The target is a bacterial iron-only hydrogenase system regulator, or possibly one domain of it. The binding site is mostly helical, with one patch spanning Lys22 to Ile30 and another running from loop residue Ala58 to Lys70.

Target sequence: MKKSIVVIHMHRRRTAAARVQKALTDYGCIIKTRLGIHDGVLDKCSDEGLILLEVVGAPGETRALEKALKACPGVKTKTVAIPL

Starting binder, a 121-residue nanobody: QVQLQESGGGLVQAGGSLRLSCAASRSLDDIAALNWYRQPPGMQRELVATIVSADRINYADSVKGRFTISRDRARNTVYLQMNSLKPEDTGVYYCNAIEYGEDVDIEYDYWGQGTQVTVSS

Numbering is sequential along each chain, not by an antibody scheme. All structures and binding effects here are computed estimates, untested by experiment. Each design is compared with the parent, the best binder so far.

At the start, the binder's CDR1 loop lies by target Ala58 and Gly60, CDR2 by Asp26, Tyr27 and Cys29, and CDR3 along Arg63 to Lys70. Framework residues Arg71 and Arg73 form salt bridges with target Glu61.

## Design 1: positions 55, 101 and 105

The substitutions are Asp55 to Ala, Gly101 to Lys and Asp105 to Thr. In the parent, Asp55 rests on target Cys29, Gly101 grazes target Arg63, and Asp105 forms salt bridges with target Lys67 and Lys70.

Computed for this set: weaker binding to the target. No reliable pose emerges. Removing an acid and adding a lysine beside a basic helix may be unfavorable, though the individual effects cannot be separated.

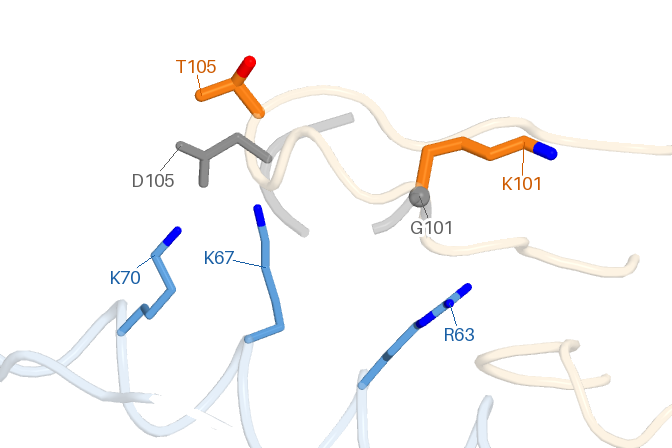
Asp105 to Thr and Gly101 to Lys, overlaid on the parent's pose near Arg63, Lys67 and Lys70, with old side chains gray, new ones orange and target residues blue. In every panel, a dashed line is a polar contact in that particular model; only those that persist from model to model count as bonds in the text.

## Design 2: position 32

Ala32 to Phe replaces a CDR1 methyl group that lightly touches target Gly60 and Ala64.

With this substitution, the binder is predicted to bind less strongly. Its placement becomes uncertain, probably because a phenyl ring needs more room than this close approach to the helix allows.

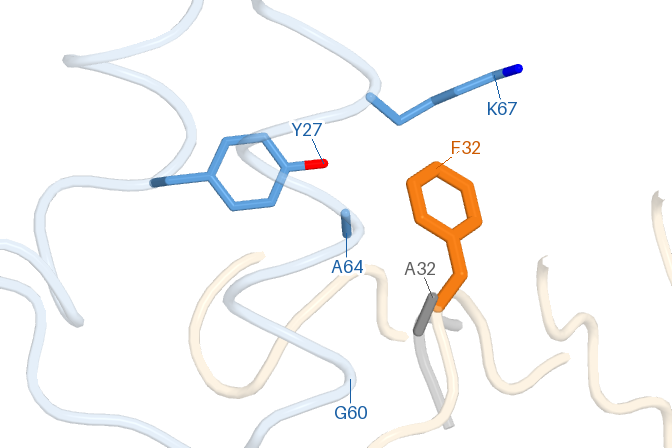
Ala32 to Phe, overlaid on the parent's pose near target Tyr27, Gly60, Ala64 and Lys67.

## Design 3: positions 31, 101 and 103

This design combines Ile31 to Leu, Gly101 to Arg and Asp103 to Asn. The old residues only brush the target: Ile31 at Gly60 and Glu61, Gly101 at Arg63, and Asp103 at Lys70.

The takeaway is that predicted binding deteriorates. The complex has no dependable geometry. As in design 1, CDR3 becomes more positive opposite basic target residues, so repulsion is a plausible contributor.

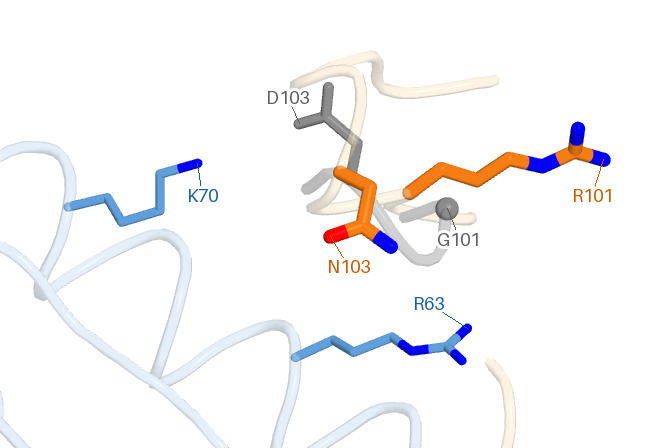
Asp103 to Asn and Gly101 to Arg, overlaid on the parent's pose near target Arg63 and Lys70.

## Design 4: positions 31 and 56

The substitutions are Ile31 to Met and Arg56 to Phe. Ile31 skims target Gly60 and Glu61. Arg56 packs against target Asp26 and Tyr27, with a salt bridge to the first and a hydrogen bond to the second.

Assuming the binder acquires both, the complex is expected to be more stable, and this becomes the parent. Phe56 keeps the packing without the polar bonds, Met31 remains peripheral, and binder Ala32 settles against target Ala64. An aromatic ring may suit Tyr27 while costing less to remove from water than arginine, although Met31 could also contribute.

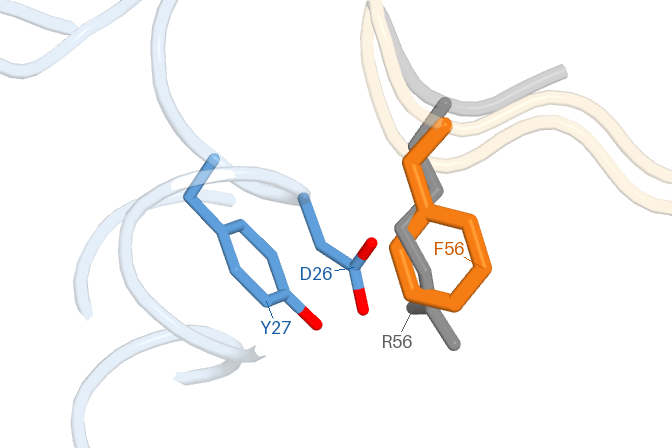
Arg56 to Phe beside target Asp26 and Tyr27.

## Design 5: positions 33, 54 and 58

Ala33 to Pro, Ala54 to Glu and Asn58 to Lys come together. Ala54 just reaches target Cys29, and the other two have no consistent target contact.

Computed for the trio: tighter binding, so all three carry forward. Pro33 and Glu54 make no stable contact, and Lys58 sits near the like-charged target Lys22, which leaves the gain unexplained by their own contacts.

A rearrangement nearby may matter. Binder Ala32 moves from target Ala64 to Gly60 and Glu61, and binder Ser53 now packs against Glu61. Binder Asp55 and Val104 lose backbone-mediated hydrogen bonds to target Cys29 and Lys67, respectively.

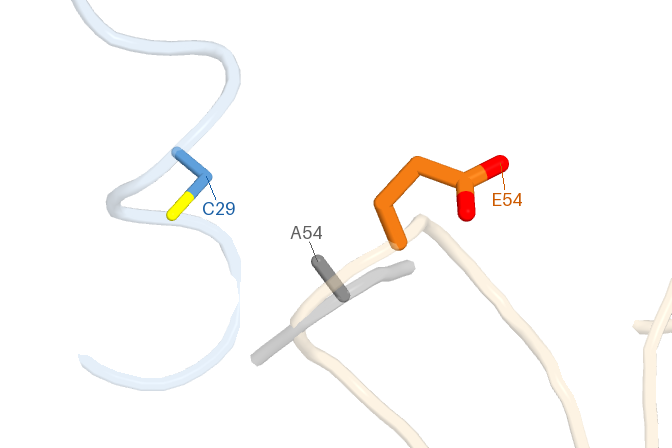
Ala54 to Glu near target Cys29.

## Design 6: positions 100, 101 and 105

CDR3 receives Tyr100 to Pro, Gly101 to Ala and Asp105 to Tyr. Tyr100 lies against target Arg63, Ala64 and Lys67, with a backbone hydrogen bond to Arg63. Gly101 grazes Arg63, and Asp105 pairs with target Lys67 and Lys70.

Edited this way, the binder is predicted to bind far less strongly. It no longer docks convincingly. Proline removes a broad packing surface and constrains the loop, a likely cost, but the other substitutions may share responsibility.

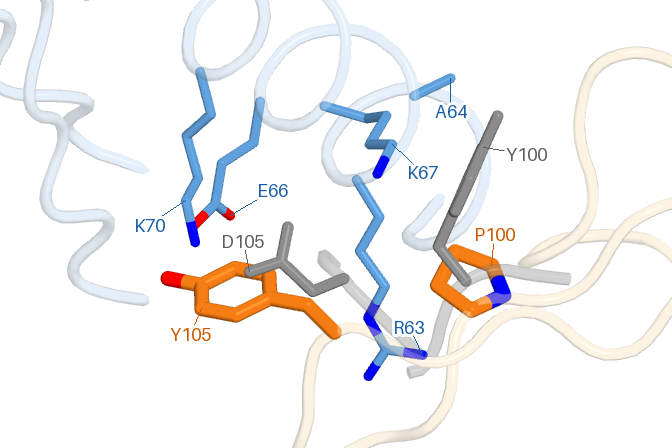
Asp105 to Tyr and Tyr100 to Pro, overlaid on the parent's pose near target Arg63, Ala64, Lys67 and Lys70.

## Design 7: position 29

Asp29 to Gly alters a CDR1 residue that packs against target Ala58 and shares a backbone-to-backbone hydrogen bond with target Gly60.

The takeaway is that modeled binding deteriorates sharply. No well-defined pose remains. Glycine could still make the backbone bond, so the likelier costs are lost side-chain packing and a more flexible loop.

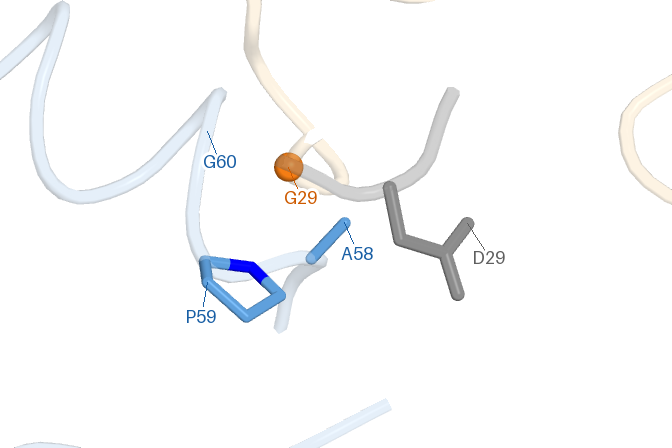
Asp29 to Gly, overlaid on the parent's pose near target Ala58, Pro59 and Gly60.

## Design 8: position 53

Ser53 to Val changes a CDR2 residue resting on target Glu61.

Assuming this substitution, the complex is expected to be more stable, and Val53 joins the parent. It keeps the Glu61 contact and also reaches target Tyr27 and Ile30. Its two methyl groups probably fill a hydrophobic recess that serine leaves open. Elsewhere, binder Glu54 gains packing with target Cys29, while binder Ala32 and Val104 lose packing with target Gly60 and Lys70, respectively.

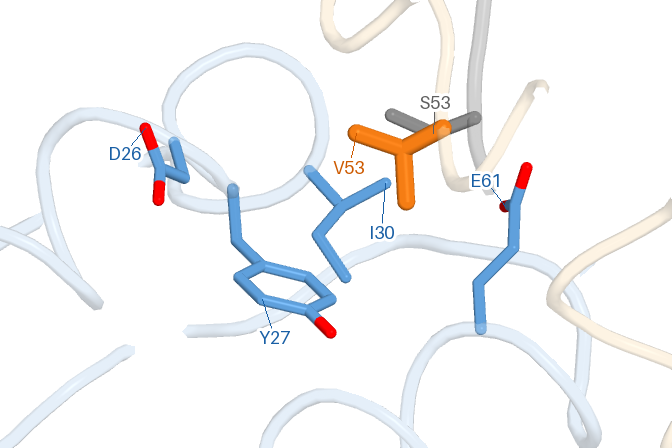
Ser53 to Val among target Asp26, Tyr27, Ile30 and Glu61.

## Design 9: positions 53, 55 and 100

The substitutions are Val53 to Leu, Asp55 to Glu and Tyr100 to Arg. On the target, Val53 contacts Tyr27, Ile30 and Glu61, Asp55 contacts Cys29, and Tyr100 contacts Arg63, Ala64 and Lys67.

Computed for this combination: much weaker binding. The binder cannot be placed reliably. Leucine may overfill the recess, and Arg100 would face two positive target side chains, but neither effect is isolated.

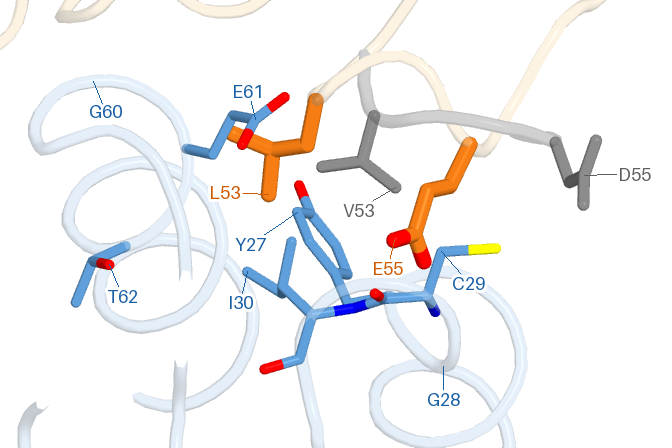
Val53 to Leu and Asp55 to Glu, overlaid on the parent's pose near target Tyr27, Cys29, Ile30 and Glu61.

## Design 10: positions 56 and 104

Phe56 to Tyr accompanies Val104 to Tyr. Phe56 lies against target Asp26 and Tyr27, and Val104 against target Arg63, Glu66 and Lys67.

With these two tyrosines, the binder is predicted to bind much less strongly. Its pose is unresolved. The jump in size at 104 could crowd the helix, though the added hydroxyl at 56 may also be unwelcome.

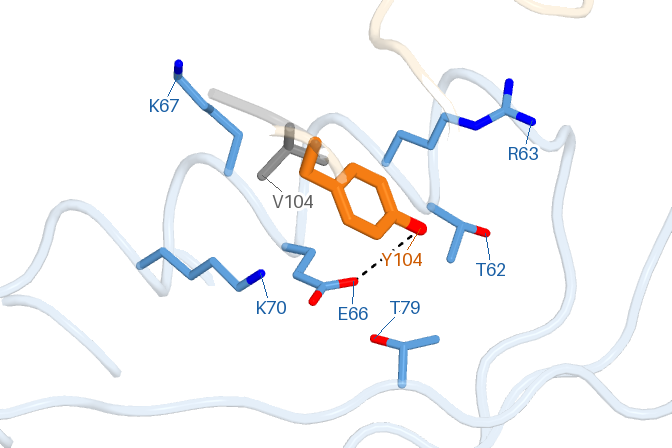
Val104 to Tyr near target Arg63, Glu66, Lys67 and Lys70.

## Design 11: positions 55, 101 and 105

This design makes Asp55 to Arg, Gly101 to Ala and Asp105 to Ser. Asp55 touches target Cys29, Gly101 grazes target Arg63, and Asp105 has a salt bridge with target Lys67 in this parent.

The takeaway is that predicted binding improves, making this the new parent. Arg55 still packs against Cys29, Ala101 and Ser105 only brush Arg63 and Lys67, and binder Val104 regains target Lys70. The contacts offer no clear cause. The salt bridge is evidently dispensable here, so its loss alone may not explain designs 1 and 6.

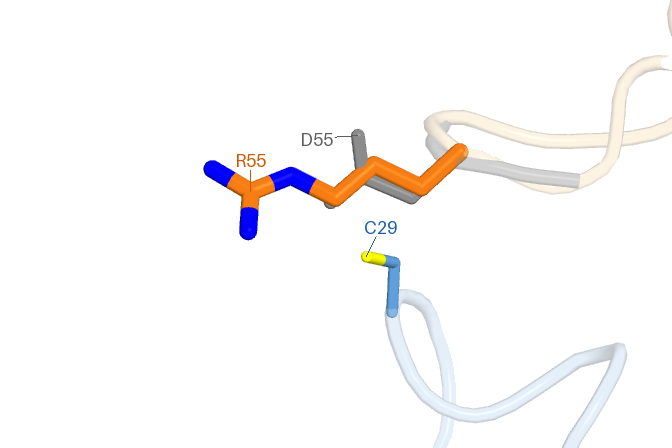
Asp55 to Arg beside target Cys29.

## Design 12: positions 30 and 101

Asp30 to Tyr and Ala101 to Glu replace residues that lightly touch target Gly60 and Arg63, respectively.

Assuming both substitutions, the complex is expected to be far less stable. No credible binding mode appears, although glutamate could in principle pair with Arg63. Either larger side chain may lack room, since a light contact need not mean open space.

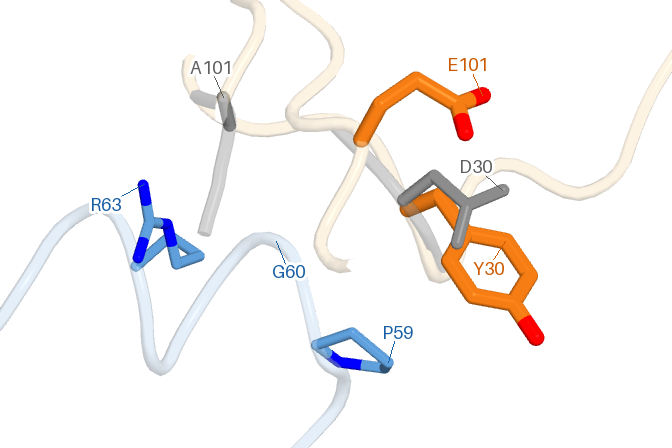
Asp30 to Tyr and Ala101 to Glu near target Pro59, Gly60 and Arg63.

## Design 13: positions 52, 53 and 105

The substitutions are Val52 to Ile, Val53 to Thr and Ser105 to Asp. Val52 packs against target Tyr27, Val53 against Tyr27, Ile30 and Glu61, and Ser105 skims target Lys67.

Computed for these three: much weaker binding. Ile52 and Thr53 keep the same partners, but the pose shifts and Asp105 forms a salt bridge with target Arg63. Binder Ala32, Tyr100 and Glu102 gain contacts with target Gly60, Pro59 and Lys2, respectively.

Binder Asp29 loses both its Ala58 packing and its Gly60 hydrogen bond, and Glu54 leaves target Cys29. These losses, perhaps with a polar threonine in the hydrophobic recess, appear to outweigh the gains.

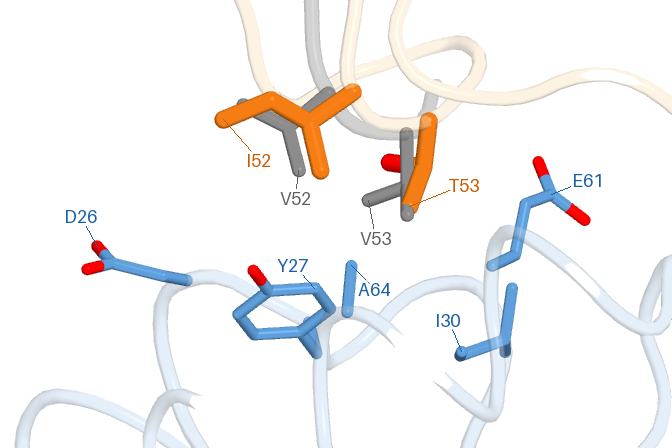
Val53 to Thr and Val52 to Ile near target Asp26, Tyr27, Ile30 and Glu61.

## Design 14: positions 32, 53 and 105

Ala32 to Phe, Val53 to Leu and Ser105 to Phe are combined. On the target, Ala32 contacts Glu61, Val53 contacts Tyr27, Ile30 and Glu61, and Ser105 brushes Lys67.

So edited, the binder is predicted to bind far less strongly. It finds no trustworthy pose. All three side chains grow, which suggests crowding, and Phe32 was already unfavorable alone in design 2.

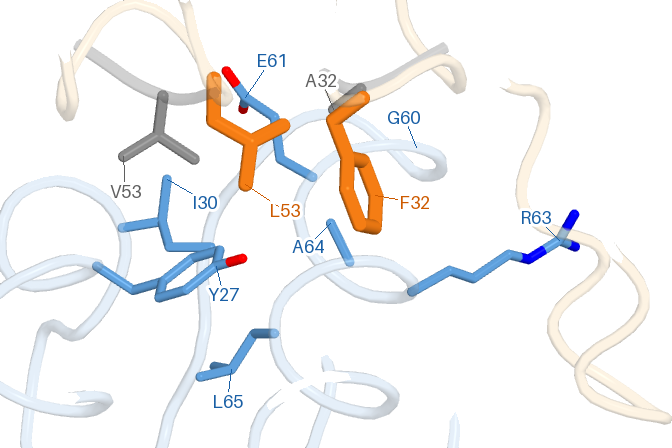
Val53 to Leu and Ala32 to Phe, overlaid on the parent's pose near target Tyr27, Ile30, Glu61 and Ala64.

## Design 15: position 100

Tyr100 to Glu replaces the residue that spans target Arg63, Ala64 and Lys67 and makes a backbone hydrogen bond with Arg63.

The takeaway is that modeled binding deteriorates severely. Docking becomes uncertain despite the complementary charge. Together with the proline and arginine designs, this suggests that the ring's packing against Ala64 and the nonpolar stems of Arg63 and Lys67 matters more than charge.

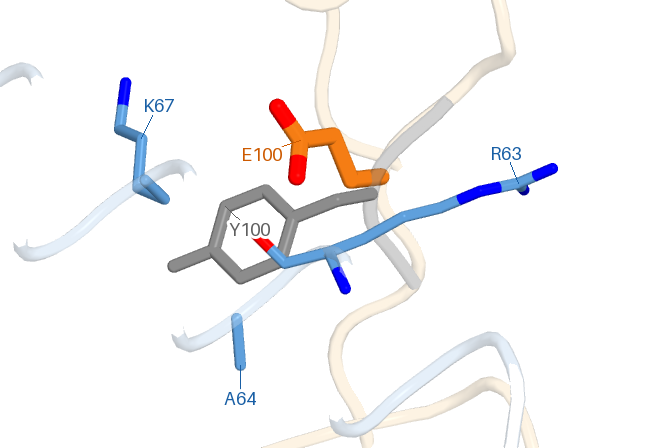
Tyr100 to Glu, overlaid on the parent's pose near target Arg63, Ala64 and Lys67.

## Design 16: position 32

Ala32 to Tyr changes the small CDR1 residue that packs against target Glu61.

Assuming this substitution, the complex is expected to be much less stable. The binder's position is again undefined. As with phenylalanine, the ring probably cannot fit against the helix.

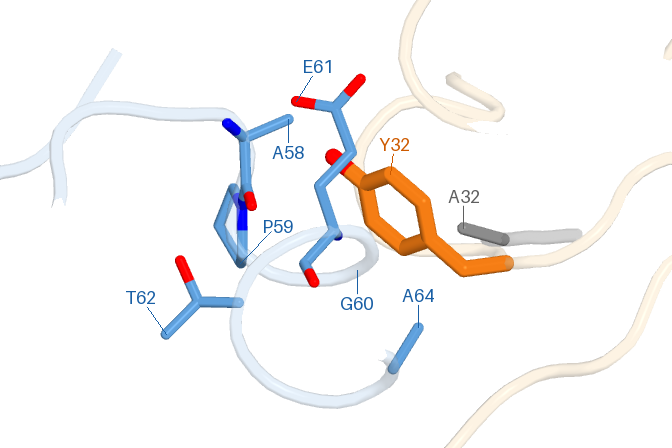
Ala32 to Tyr, overlaid on the parent's pose near target Pro59, Gly60, Glu61 and Ala64.

## The resulting binder

Design 11 is the best overall, with a confidently modeled interface and far better predicted binding than the start. It carries Met31, Pro33, Val53, Glu54, Arg55, Phe56, Lys58, Ala101 and Ser105.

Final sequence: QVQLQESGGGLVQAGGSLRLSCAASRSLDDMAPLNWYRQPPGMQRELVATIVVERFIKYADSVKGRFTISRDRARNTVYLQMNSLKPEDTGVYYCNAIEYAEDVSIEYDYWGQGTQVTVSS

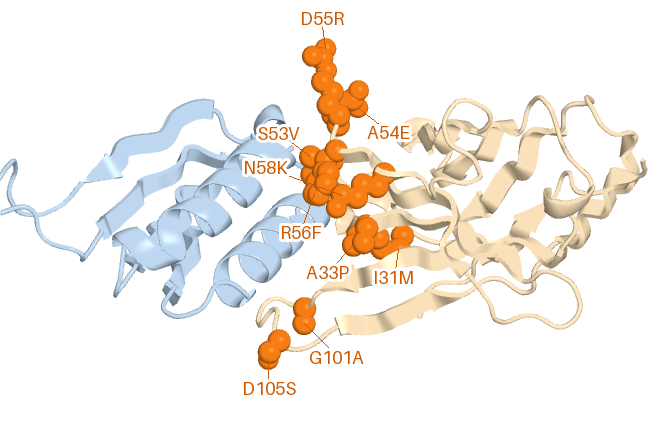
The whole final complex, with the target pale blue, the binder pale orange and side chains that differ from the start as orange spheres.

## What this target wants

The predictions favor close-fitting nonpolar contacts around target Tyr27 and Ile30. Binder Val53 is the only gain traced to a single substitution, supported by neighboring Val52 and Phe56, while Glu54 and Arg55 cover target Cys29.

Around target Ala58 to Glu61, they favor keeping binder Asp29 with its packing and backbone bond, and a small residue such as alanine at 32. The framework salt bridges from Arg71 and Arg73 to Glu61 persist, though their importance is untested. Along target Arg63 to Lys70, the preferred binder residues are aromatic Tyr100 and compact Val104, with small side chains at 101 and 105.

The clearest things to avoid are aromatic rings at binder position 32, glycine at 29 and glutamate at 100. Leucine or threonine at 53, long charged residues at 101 and rings at 104 or 105 are also suspect, but appear only in combinations. Overall, the models favor snug packing over extra salt bridges or bulk.